# A Nanobody Meets a Reductase, Side Chain by Side Chain

Let's begin with a lysine. It sits on a helix of our target, one turn from a tyrosine, offering a positive charge beside a glycine-rich loop. The target is 3-oxoacyl-[acyl-carrier protein] reductase from Alphaproteobacteria, an enzyme of fatty acid synthesis.

Here is its sequence: MRVAIVTGAAAGIGAATAARLLADGFHVCTVDRAEADAPAHENRLDLVEDLVDPAAPARIVGAVLERFGRVDVLVNNAGVGGARAVHETDDAGWSRIIETNLTTAFRMSREVLPDMLARGAGCIIHVASIFGLVGWRNNAAYAASKAGIDGLTRQMTADYAPRGIRVNAVAPGLILTTMTERLLTDAVYRELILQGTPVGRAGDVRDVANVIAFLASDDAAFVCGQTIAVDGGWTAARVRNSE

And here is our starting binder, a nanobody of 126 residues: QVQLQESGGGLVQAGGSLRLSCAASERTLGEYNVGWFRQGPGKEREFAAAIDNILGFTYYADSVKGRFTISRDNDKNTVYLQMNSLKPDDTAVYYCAATAREFSDRPGKPKSWDYWGQGTQVTVSS

Co-folded model of the target and the binder:
């Protein structure tokens, strides 16, 4: 039975990913600052941890190894946003975003790697963002942190692919639930979603979870070092939707 | 920790307007998703509007679309809720909420928000 850790798993992409991996037969450890909002499941271990605590990775991986005996997949999904330009970002705000989005992924990866190396097998998937690939105004620290994930993905591939460990990233685009999409105004939807996203709609958290599940599966055995945009074409093409 | 303070509530006649403000004491609100919730007499706290911290998208409950506008002024470190065409049913305590977590699938749920203000009363008379 394969074992996965998913961070940022109380809601959103993380929760959808945890649910998908459970359905695929994984034992799953969820990690979030908030308590999980899902029914108890015998194959799920739900931990409440703040990943910016440097000691949290040891507690998390220790608990998973005690309960399930191995870590086969790590999904680094925990993150925070930040809507400020460079000149508006103070050092504390910069550091908080970098630490939460990039340093925690590094720390969790560092902690699972001894087990994966000992077994000669493992899969690490980072959740980046299209805004680490393409510029957008007013998100300086966020963009830097997510671009750092892309660099870390490639560097880790160089170190660990020869050791049987695959490292990839997904870069989600605009992801909304049906409930959240109903809250969005028509003008914003047309200007940002329809005109910017070639498929003409926002993605769903399951669109991202499905790609993460593919990357965690044996079908992705030759996929290493990639940042895969899950964005309905947003980074790849410009189209004139509604023509 | 973020301490949020709402202001701008008060008594207004139906059809009138108010602008609510949400300010933070020690950290920039531009790093947060910011939302407004309201709680009418005998009701659960319900979502009204939000602005996200990555793209600046604005979100509105059906009951306020077209009448309420949320906006962010980074220079003043303030988020506003402009409320126009007010109705007696808009009478509620309005709460500002914030979270740095990436905006996900449940902005309408209070538990998706980490920090809350004390609330400001809005009363719309007929």
């Amino acid at each position: 039975m394969r074992v996965a850790i998913v961070t940022g798993a109380a809601a959103g992409i993380g929760a959808a990913t945890a649910a998908r991996l459970l359905a695929d037969g994984f034992h799953v450890c969820t990690v979030d600052r908030a308590e999980a909002d899902a029914p108890a499941h015998e194959n799920r271990l739900d931990l409440v941890e703040d990943l910016v605590d440097p000691a949290a990775p040891a507690r998390i991986v220790g608990a998973v190894l005690e309960r399930f005996g191995r870590v086969d997949v790590l999904v680094n999904n925990a993150g925070v946003g930040g809507a400020r330009a460079v000149h508006e970002t103070d050092d504390a705000g910069w550091s908080r975003i970098i630490e939460t989005n990039l340093t925690t992924a590094f720390r969790m990866s560092r902690e699972v790697l001894p087990d994966m190396l000992a077994r000669g097998a493992g899969c690490i998937i980072h959740v980046a963002s299209i805004f680490g690939l393409v510029g957008w105004r007013n998100n300086a620290a966020y963009a830097a942190s997510k671009a750092g994930i892309d660099g870390l993905t490639r560097q880790m591939t160089a170190d660990y692919a020869p050791r049987g460990i695959r490292v990839n990233a997904v870069a989600p685009g605009l992801i909304l639930t049906t409930m959240t999409e109903r809250l969005l105004t028509d003008a914003v939807y047309r200007e940002l979603i329809l005109q910017g996203t070639p498929v003409g709609r926002a993605g769903d958290v399951r669109d991202v979870a499905n790609v993460i599940a593919f990357l965690a599966s044996d079908d992705a055995a030759f996929v290493c070092g990639q940042t895969i945009a899950v964005d309905g074409g947003w980074t790849a093409a410009r189209v004139r939707n509604s023509e | 920790q973020v301490q949020l303070q709402e202001s701008g509530g008060g008594l207004v006649q139906a059809g009138g307007s108010l602008r609510l403000s949400c300010a933070a004491s020690e950290r920039t609100l531009g790093e947060y998703n910011v939302g407004w919730f309201r709680q009418g007499p005998g009701k659960e706290r319900e979502f009204a509007a939000a602005i996200d911290n990555i793209l600046g998208f604005t979100y509105y409950a059906d009951s306020v679309k077209g009448r309420f506008t949320i906006s962010r002024d980074n220079d003043k470190n303030t988020v506003y809720l402009q409320m126009n065409s007010l109705k007696p049913d808009d009478t509620a305590v309005y709460y500002c909420a914030a979270t740095a977590r990436e905006f996900s699938d449940r902005p309408g749920k209070p538990k998706s928000w980490d920090y809350w203000g004390q609330g400001t009363q809005v009363t719309v008379s007929s």

Every structure and outcome here is computed rather than measured, so real binding may differ. Numbering runs sequentially along each chain, without an antibody scheme.

That lysine is K146, and the binder's CDR3 loop reaches it. CDR2 lies against a largely hydrophobic surface that includes target F131, W136 and L192, while CDR1 sits by target R84 and R96.

## 1. E102D

We start in CDR3, where E102 forms a salt bridge with target K146, hydrogen-bonds to Y142 and rests against G79 and V80. Given E102D, the variant is expected to roughly equal the starting design in binding.

The aspartate, one carbon shorter, holds no steady contact. Binder S104 gains a backbone hydrogen bond to target T180, which may partly compensate. We stay with the starting design.

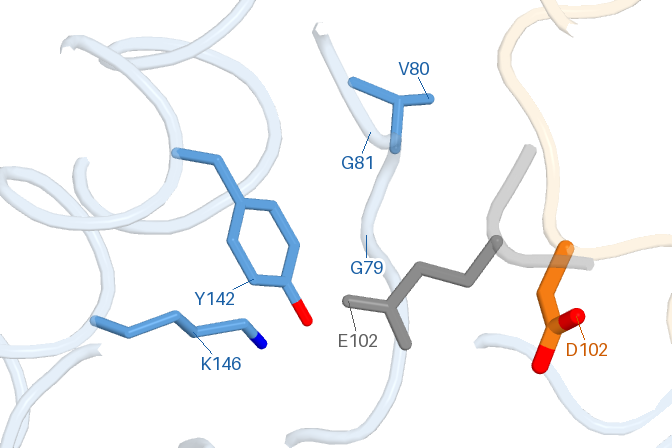
E102D near target G79, V80, Y142 and K146, with the old side chain gray, the new one orange and target residues blue. In every panel, a dashed line is a polar contact in that particular model; the description keeps to bonds found in a majority of the models.

## 2. D105I

Further along CDR3, D105 makes hydrogen bonds with target G12, T177 and T180. As for D105I, the binder is predicted to end up binding better.

The isoleucine keeps the backbone bond to T180 and leans against that residue, while binder F57, Y59 and F103 pick up target W136, L176 and I13, respectively. Perhaps shedding a carboxylate, which is costly to pull out of water, helps the loops settle. We carry D105I forward.

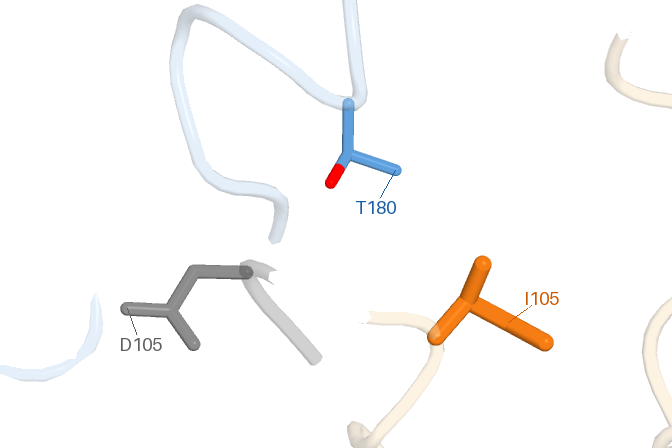
D105I beside target T180, with the old binder laid onto the new pose.

## 3. E102D

With I105 in place, binder E102 still engages target G79, V80, Y142 and K146. This time, the E102D variant's predicted affinity decreases.

Notice that the aspartate keeps all those partners. The losses lie elsewhere, in packing against target I175, L176 and T180, so the loop may be shifting to make up for the shorter reach. We keep the glutamate.

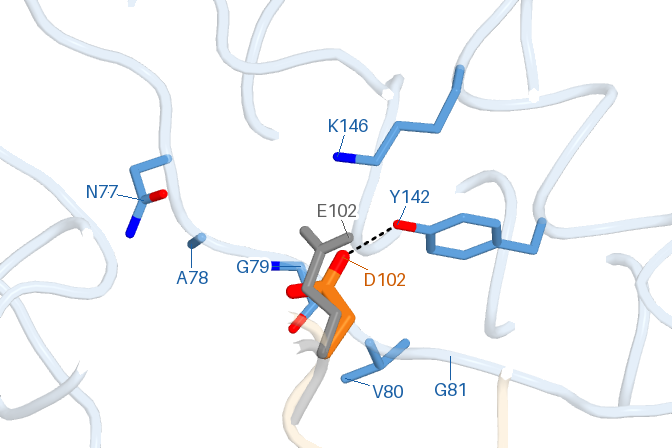
E102D among target G79, V80, Y142 and K146.

## 4. G30S

Now to CDR1, where G30 shares a backbone hydrogen bond with target A83. The G30S variant's modelled affinity stays about level with the best design so far.

Serine preserves that bond, touches A83 and R84, and hydrogen-bonds to R84. Binder A100, however, loses its backbone bond to target G81, so gain and loss may cancel. We leave the serine behind.

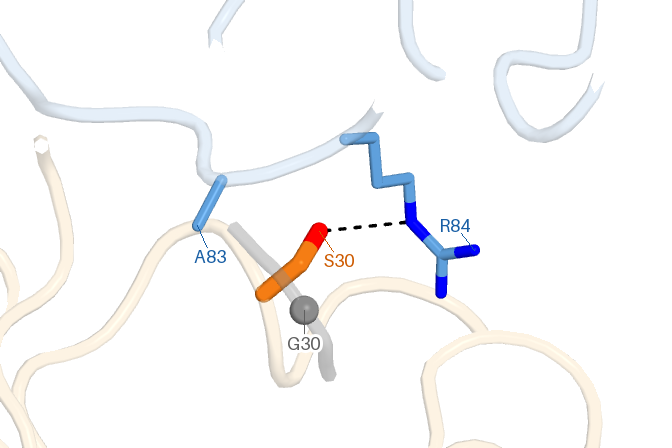
G30S next to target A83 and R84.

## 5. E102D/S112L

This design changes both E102, the partner of target Y142 and K146, and S112, a CDR3 residue with no lasting target contact. Upon E102D/S112L, the complex is predicted to form less readily.

The leucine finds target A11, but the aspartate only grazes G79, and packing against target I13 and W136 falls away. The lost bonds to Y142 and K146 are a plausible cause, since E102D alone is also unfavorable in this background. We adopt neither substitution.

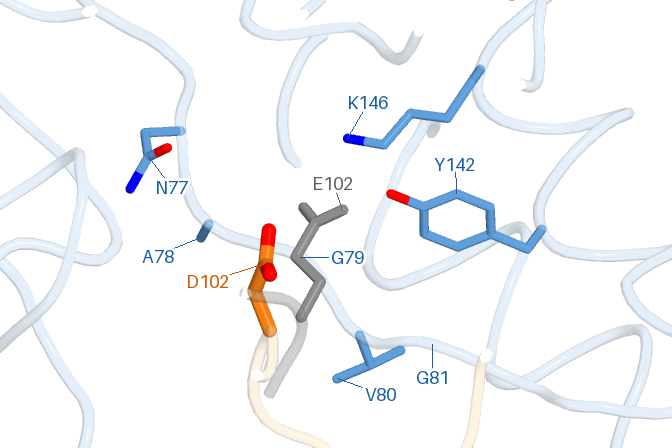
E102D with target N77 through G81, Y142 and K146.

## 6. K111R/S112L

Still in CDR3, K111 just brushes target D37, and S112 has no steady partner. Given K111R/S112L, we expect binding to about match the best design so far.

The arginine now rests on D37 and the leucine on target A11, while binder F103 lets go of target I175. These new contacts seem to offer little net benefit, and we carry neither substitution forward.

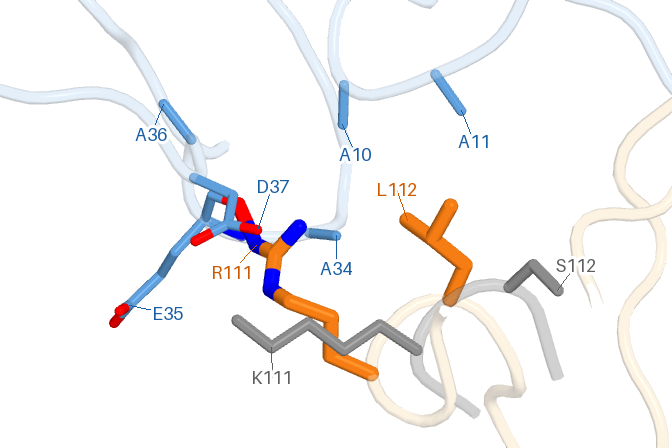
K111R/S112L near target A10, A11 and A34 through D37.

## 7. E102D/K111R

Here the substitutions fall on binder E102, bonded to target Y142 and K146, and binder K111, in glancing contact with target D37. With E102D/K111R, the binder ends up binding worse in the prediction.

The aspartate stays against G79, V80 and Y142 but makes neither the hydrogen bond nor the salt bridge. The arginine hardly reaches D37, and binder I105 comes away from target T180. The shortened acid is again the likelier cause, and we set this pair aside.

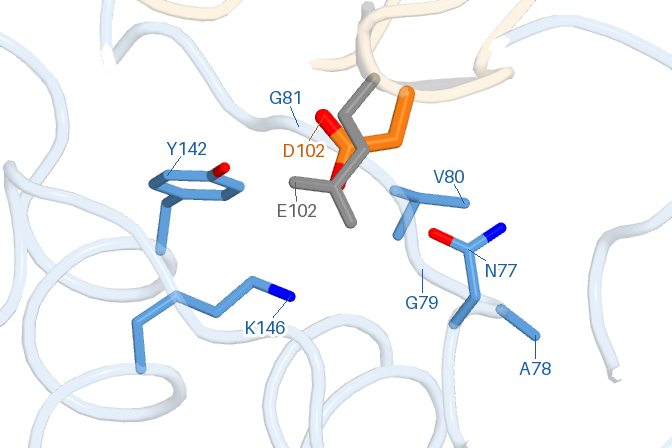
E102D alongside target G79, V80, Y142 and K146.

## 8. N53D

Let's move to CDR2. N53 lies against target G81, and its backbone pairs with that of G82 and A83. The N53D variant's computed affinity decreases.

Yet the aspartate retains those contacts and adds a hydrogen bond to the G81 backbone, so the local contacts don't explain the drop. Burying a charge against an uncharged stretch may cost more than the bond returns; binder I105 also loses its packing against target T180. The asparagine stays.

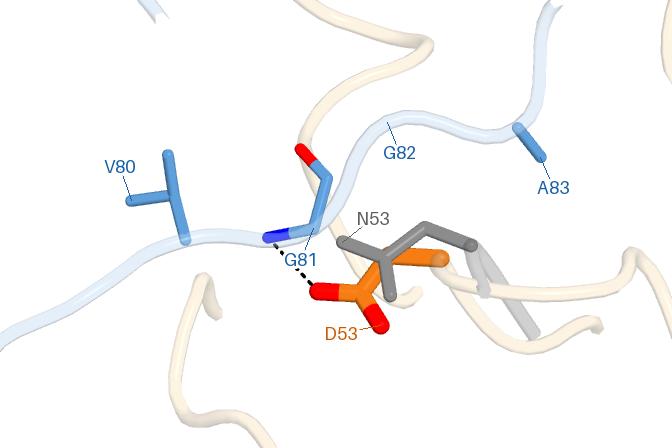
N53D beside target V80, G81, G82 and A83.

## 9. L55F/K109R

In CDR2, L55 sits against target F131 and W136, while in CDR3, K109 has no regular contact. The L55F/K109R variant's affinity is predicted to rise above that of the best design so far.

The phenylalanine contacts target F131 and L174 and makes a backbone hydrogen bond to W136; the arginine remains unengaged. Elsewhere, binder R72 meets target A83, and some CDR3 packing is lost. A larger ring plausibly suits this aromatic patch, but we can't separate the two substitutions. Both go forward.

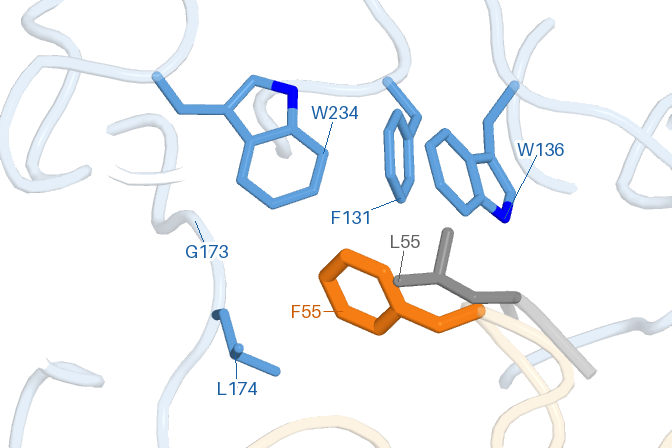
L55F amid target F131, W136, G173, L174 and W234.

## 10. E102D

In this updated binder, E102 touches target G79 and maintains its bonds to Y142 and K146. Upon E102D, the modelled complex forms less readily.

The aspartate has no stable partner, binder A100 loses its bond to target G81, and binder F103 leaves target I13 and P172. The shortening tolerated at the outset has been unfavorable in every design carrying I105, which suggests that the altered loop depends more on glutamate's reach. We retain E102.

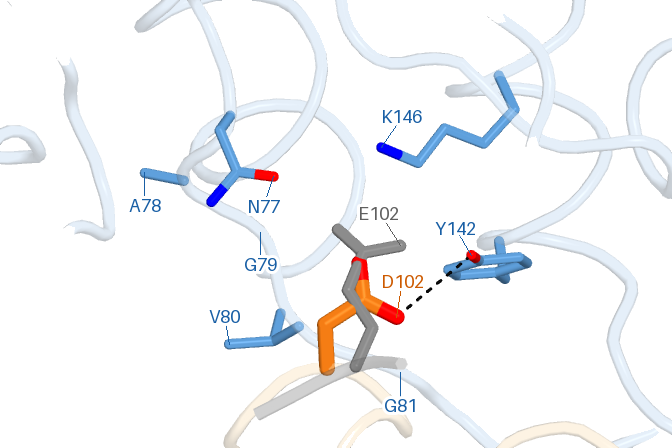
E102D near target G79, G81, Y142 and K146.

## 11. E102G

E102G removes that same side chain, the one bonded to target Y142 and K146. Given this substitution, the variant is expected to fall far short of the best design so far.

The binder can't be placed reliably on the target, so we have no new contacts to inspect. Presumably, losing both charge and reach leaves a more flexible CDR3 without its anchor. We discard this design.

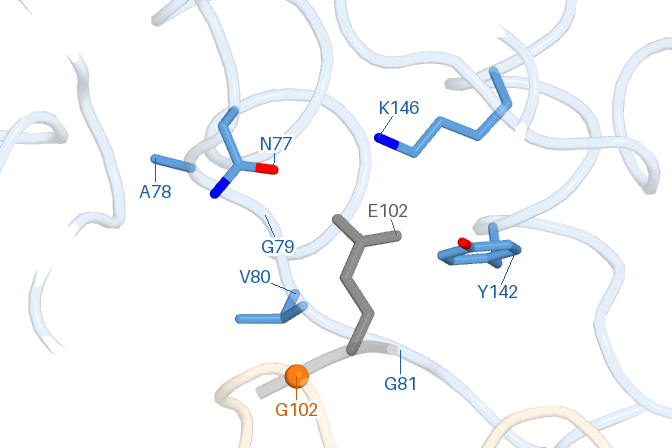
E102G with target G79, V80, Y142 and K146.

## 12. S104G

Two positions along, binder S104 makes a backbone hydrogen bond with target I175. As for S104G, the prediction has the binder binding better.

The glycine only skims target G12, I175 and V205. But binder F103 regains I175 and binder F55 reaches target G173, although binder F57 leaves W136. Glycine's backbone freedom may let the neighboring ring seat itself more comfortably. S104G joins the best design so far.

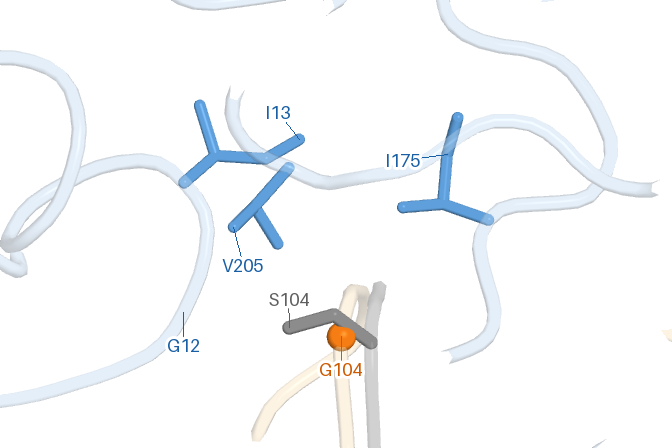
S104G near target G12, I13, I175 and V205.

## 13. F57T

Back in CDR2, F57 spreads across target L174, L176, L184, V188 and L192. The F57T variant's predicted affinity is about maintained.

Of that group, threonine touches only L192, while binder F103 trades target I175 for V127. The contacts don't explain why so much packing can go at no apparent cost. With no gain, we keep F57.

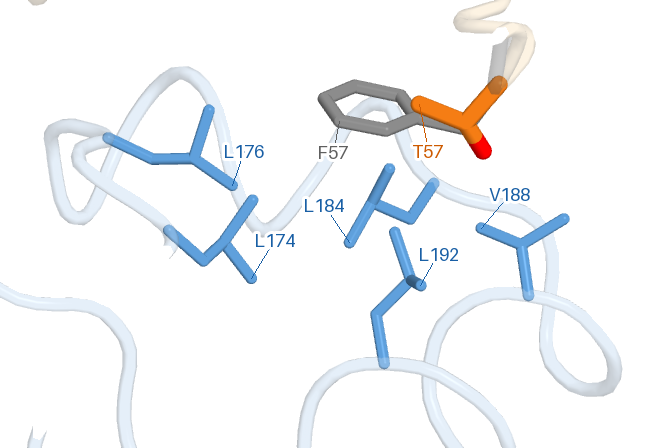
F57T facing target L174, L176, L184, V188 and L192.

## 14. G30Y/Y59I

G30 in CDR1 has its backbone bond to target A83, and Y59 in CDR2 rests on target T180, L183 and L184. The G30Y/Y59I variant's computed affinity climbs above that of the best design so far.

The new tyrosine keeps the bond and lies along target G82, A83 and R84. The isoleucine keeps its predecessor's partners, and binder I54, F55 and F57 gain contacts, though framework residues Y60 and K65 lose some. A broad ring over the target loop may help, or a more compact residue at 59, or both. We take the pair.

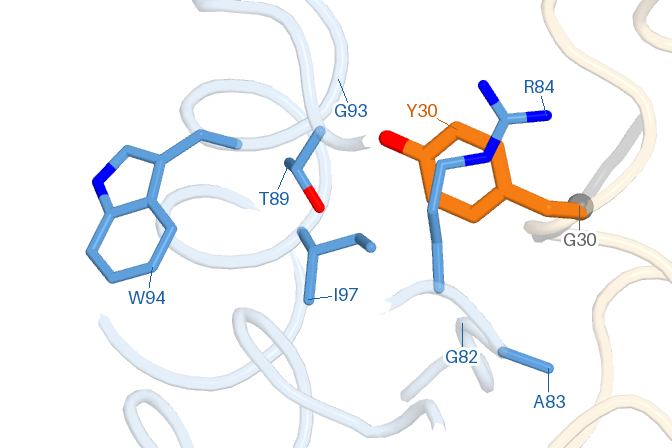
G30Y near target G82, A83, R84, W94 and I97.

## The resulting design and what the target wants

The best design overall carries G30Y/L55F/Y59I/S104G/D105I/K109R. It is predicted to bind far better than the start, with a confidently modelled interface.

Here is its sequence: QVQLQESGGGLVQAGGSLRLSCAASERTLYEYNVGWFRQGPGKEREFAAAIDNIFGFTIYADSVKGRFTISRDNDKNTVYLQMNSLKPDDTAVYYCAATAREFGIRPGRPKSWDYWGQGTQVTVSS

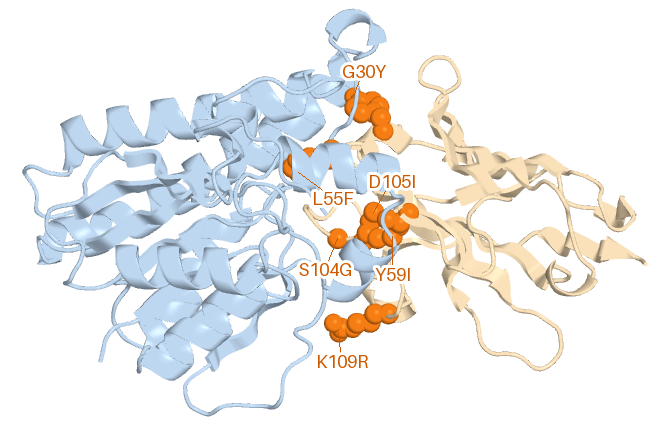
The whole final complex, with the target pale blue, the binder pale orange and side chains that differ from the start as orange spheres.

So what do the predictions favor? In CDR3, they favor a glutamate at 102, long enough to reach target Y142 and K146. Beside it, binder F103 lies against target I13, P172 and I175. Glycine is preferred to serine at 104 and isoleucine to aspartate at 105, perhaps for their effect on the loop, since neither ends up with a steady contact.

In CDR2, they favor neutral asparagine at 53 against the target's glycine-rich loop, with hydrophobic side chains at 54, 55 and 59; position 57 tolerates threonine. Binder F55 arrives together with R109, which eventually pairs with target D37, and binder Y30 together with I59, so each benefit belongs to a pair.

Above all, the predictions argue against removing the side chain at binder position 102. They also disfavor shortening it once I105 is present, and placing a negative charge at 53. And don't judge a substitution by its added contacts alone: with G30S and K111R/S112L, those bring no predicted gain.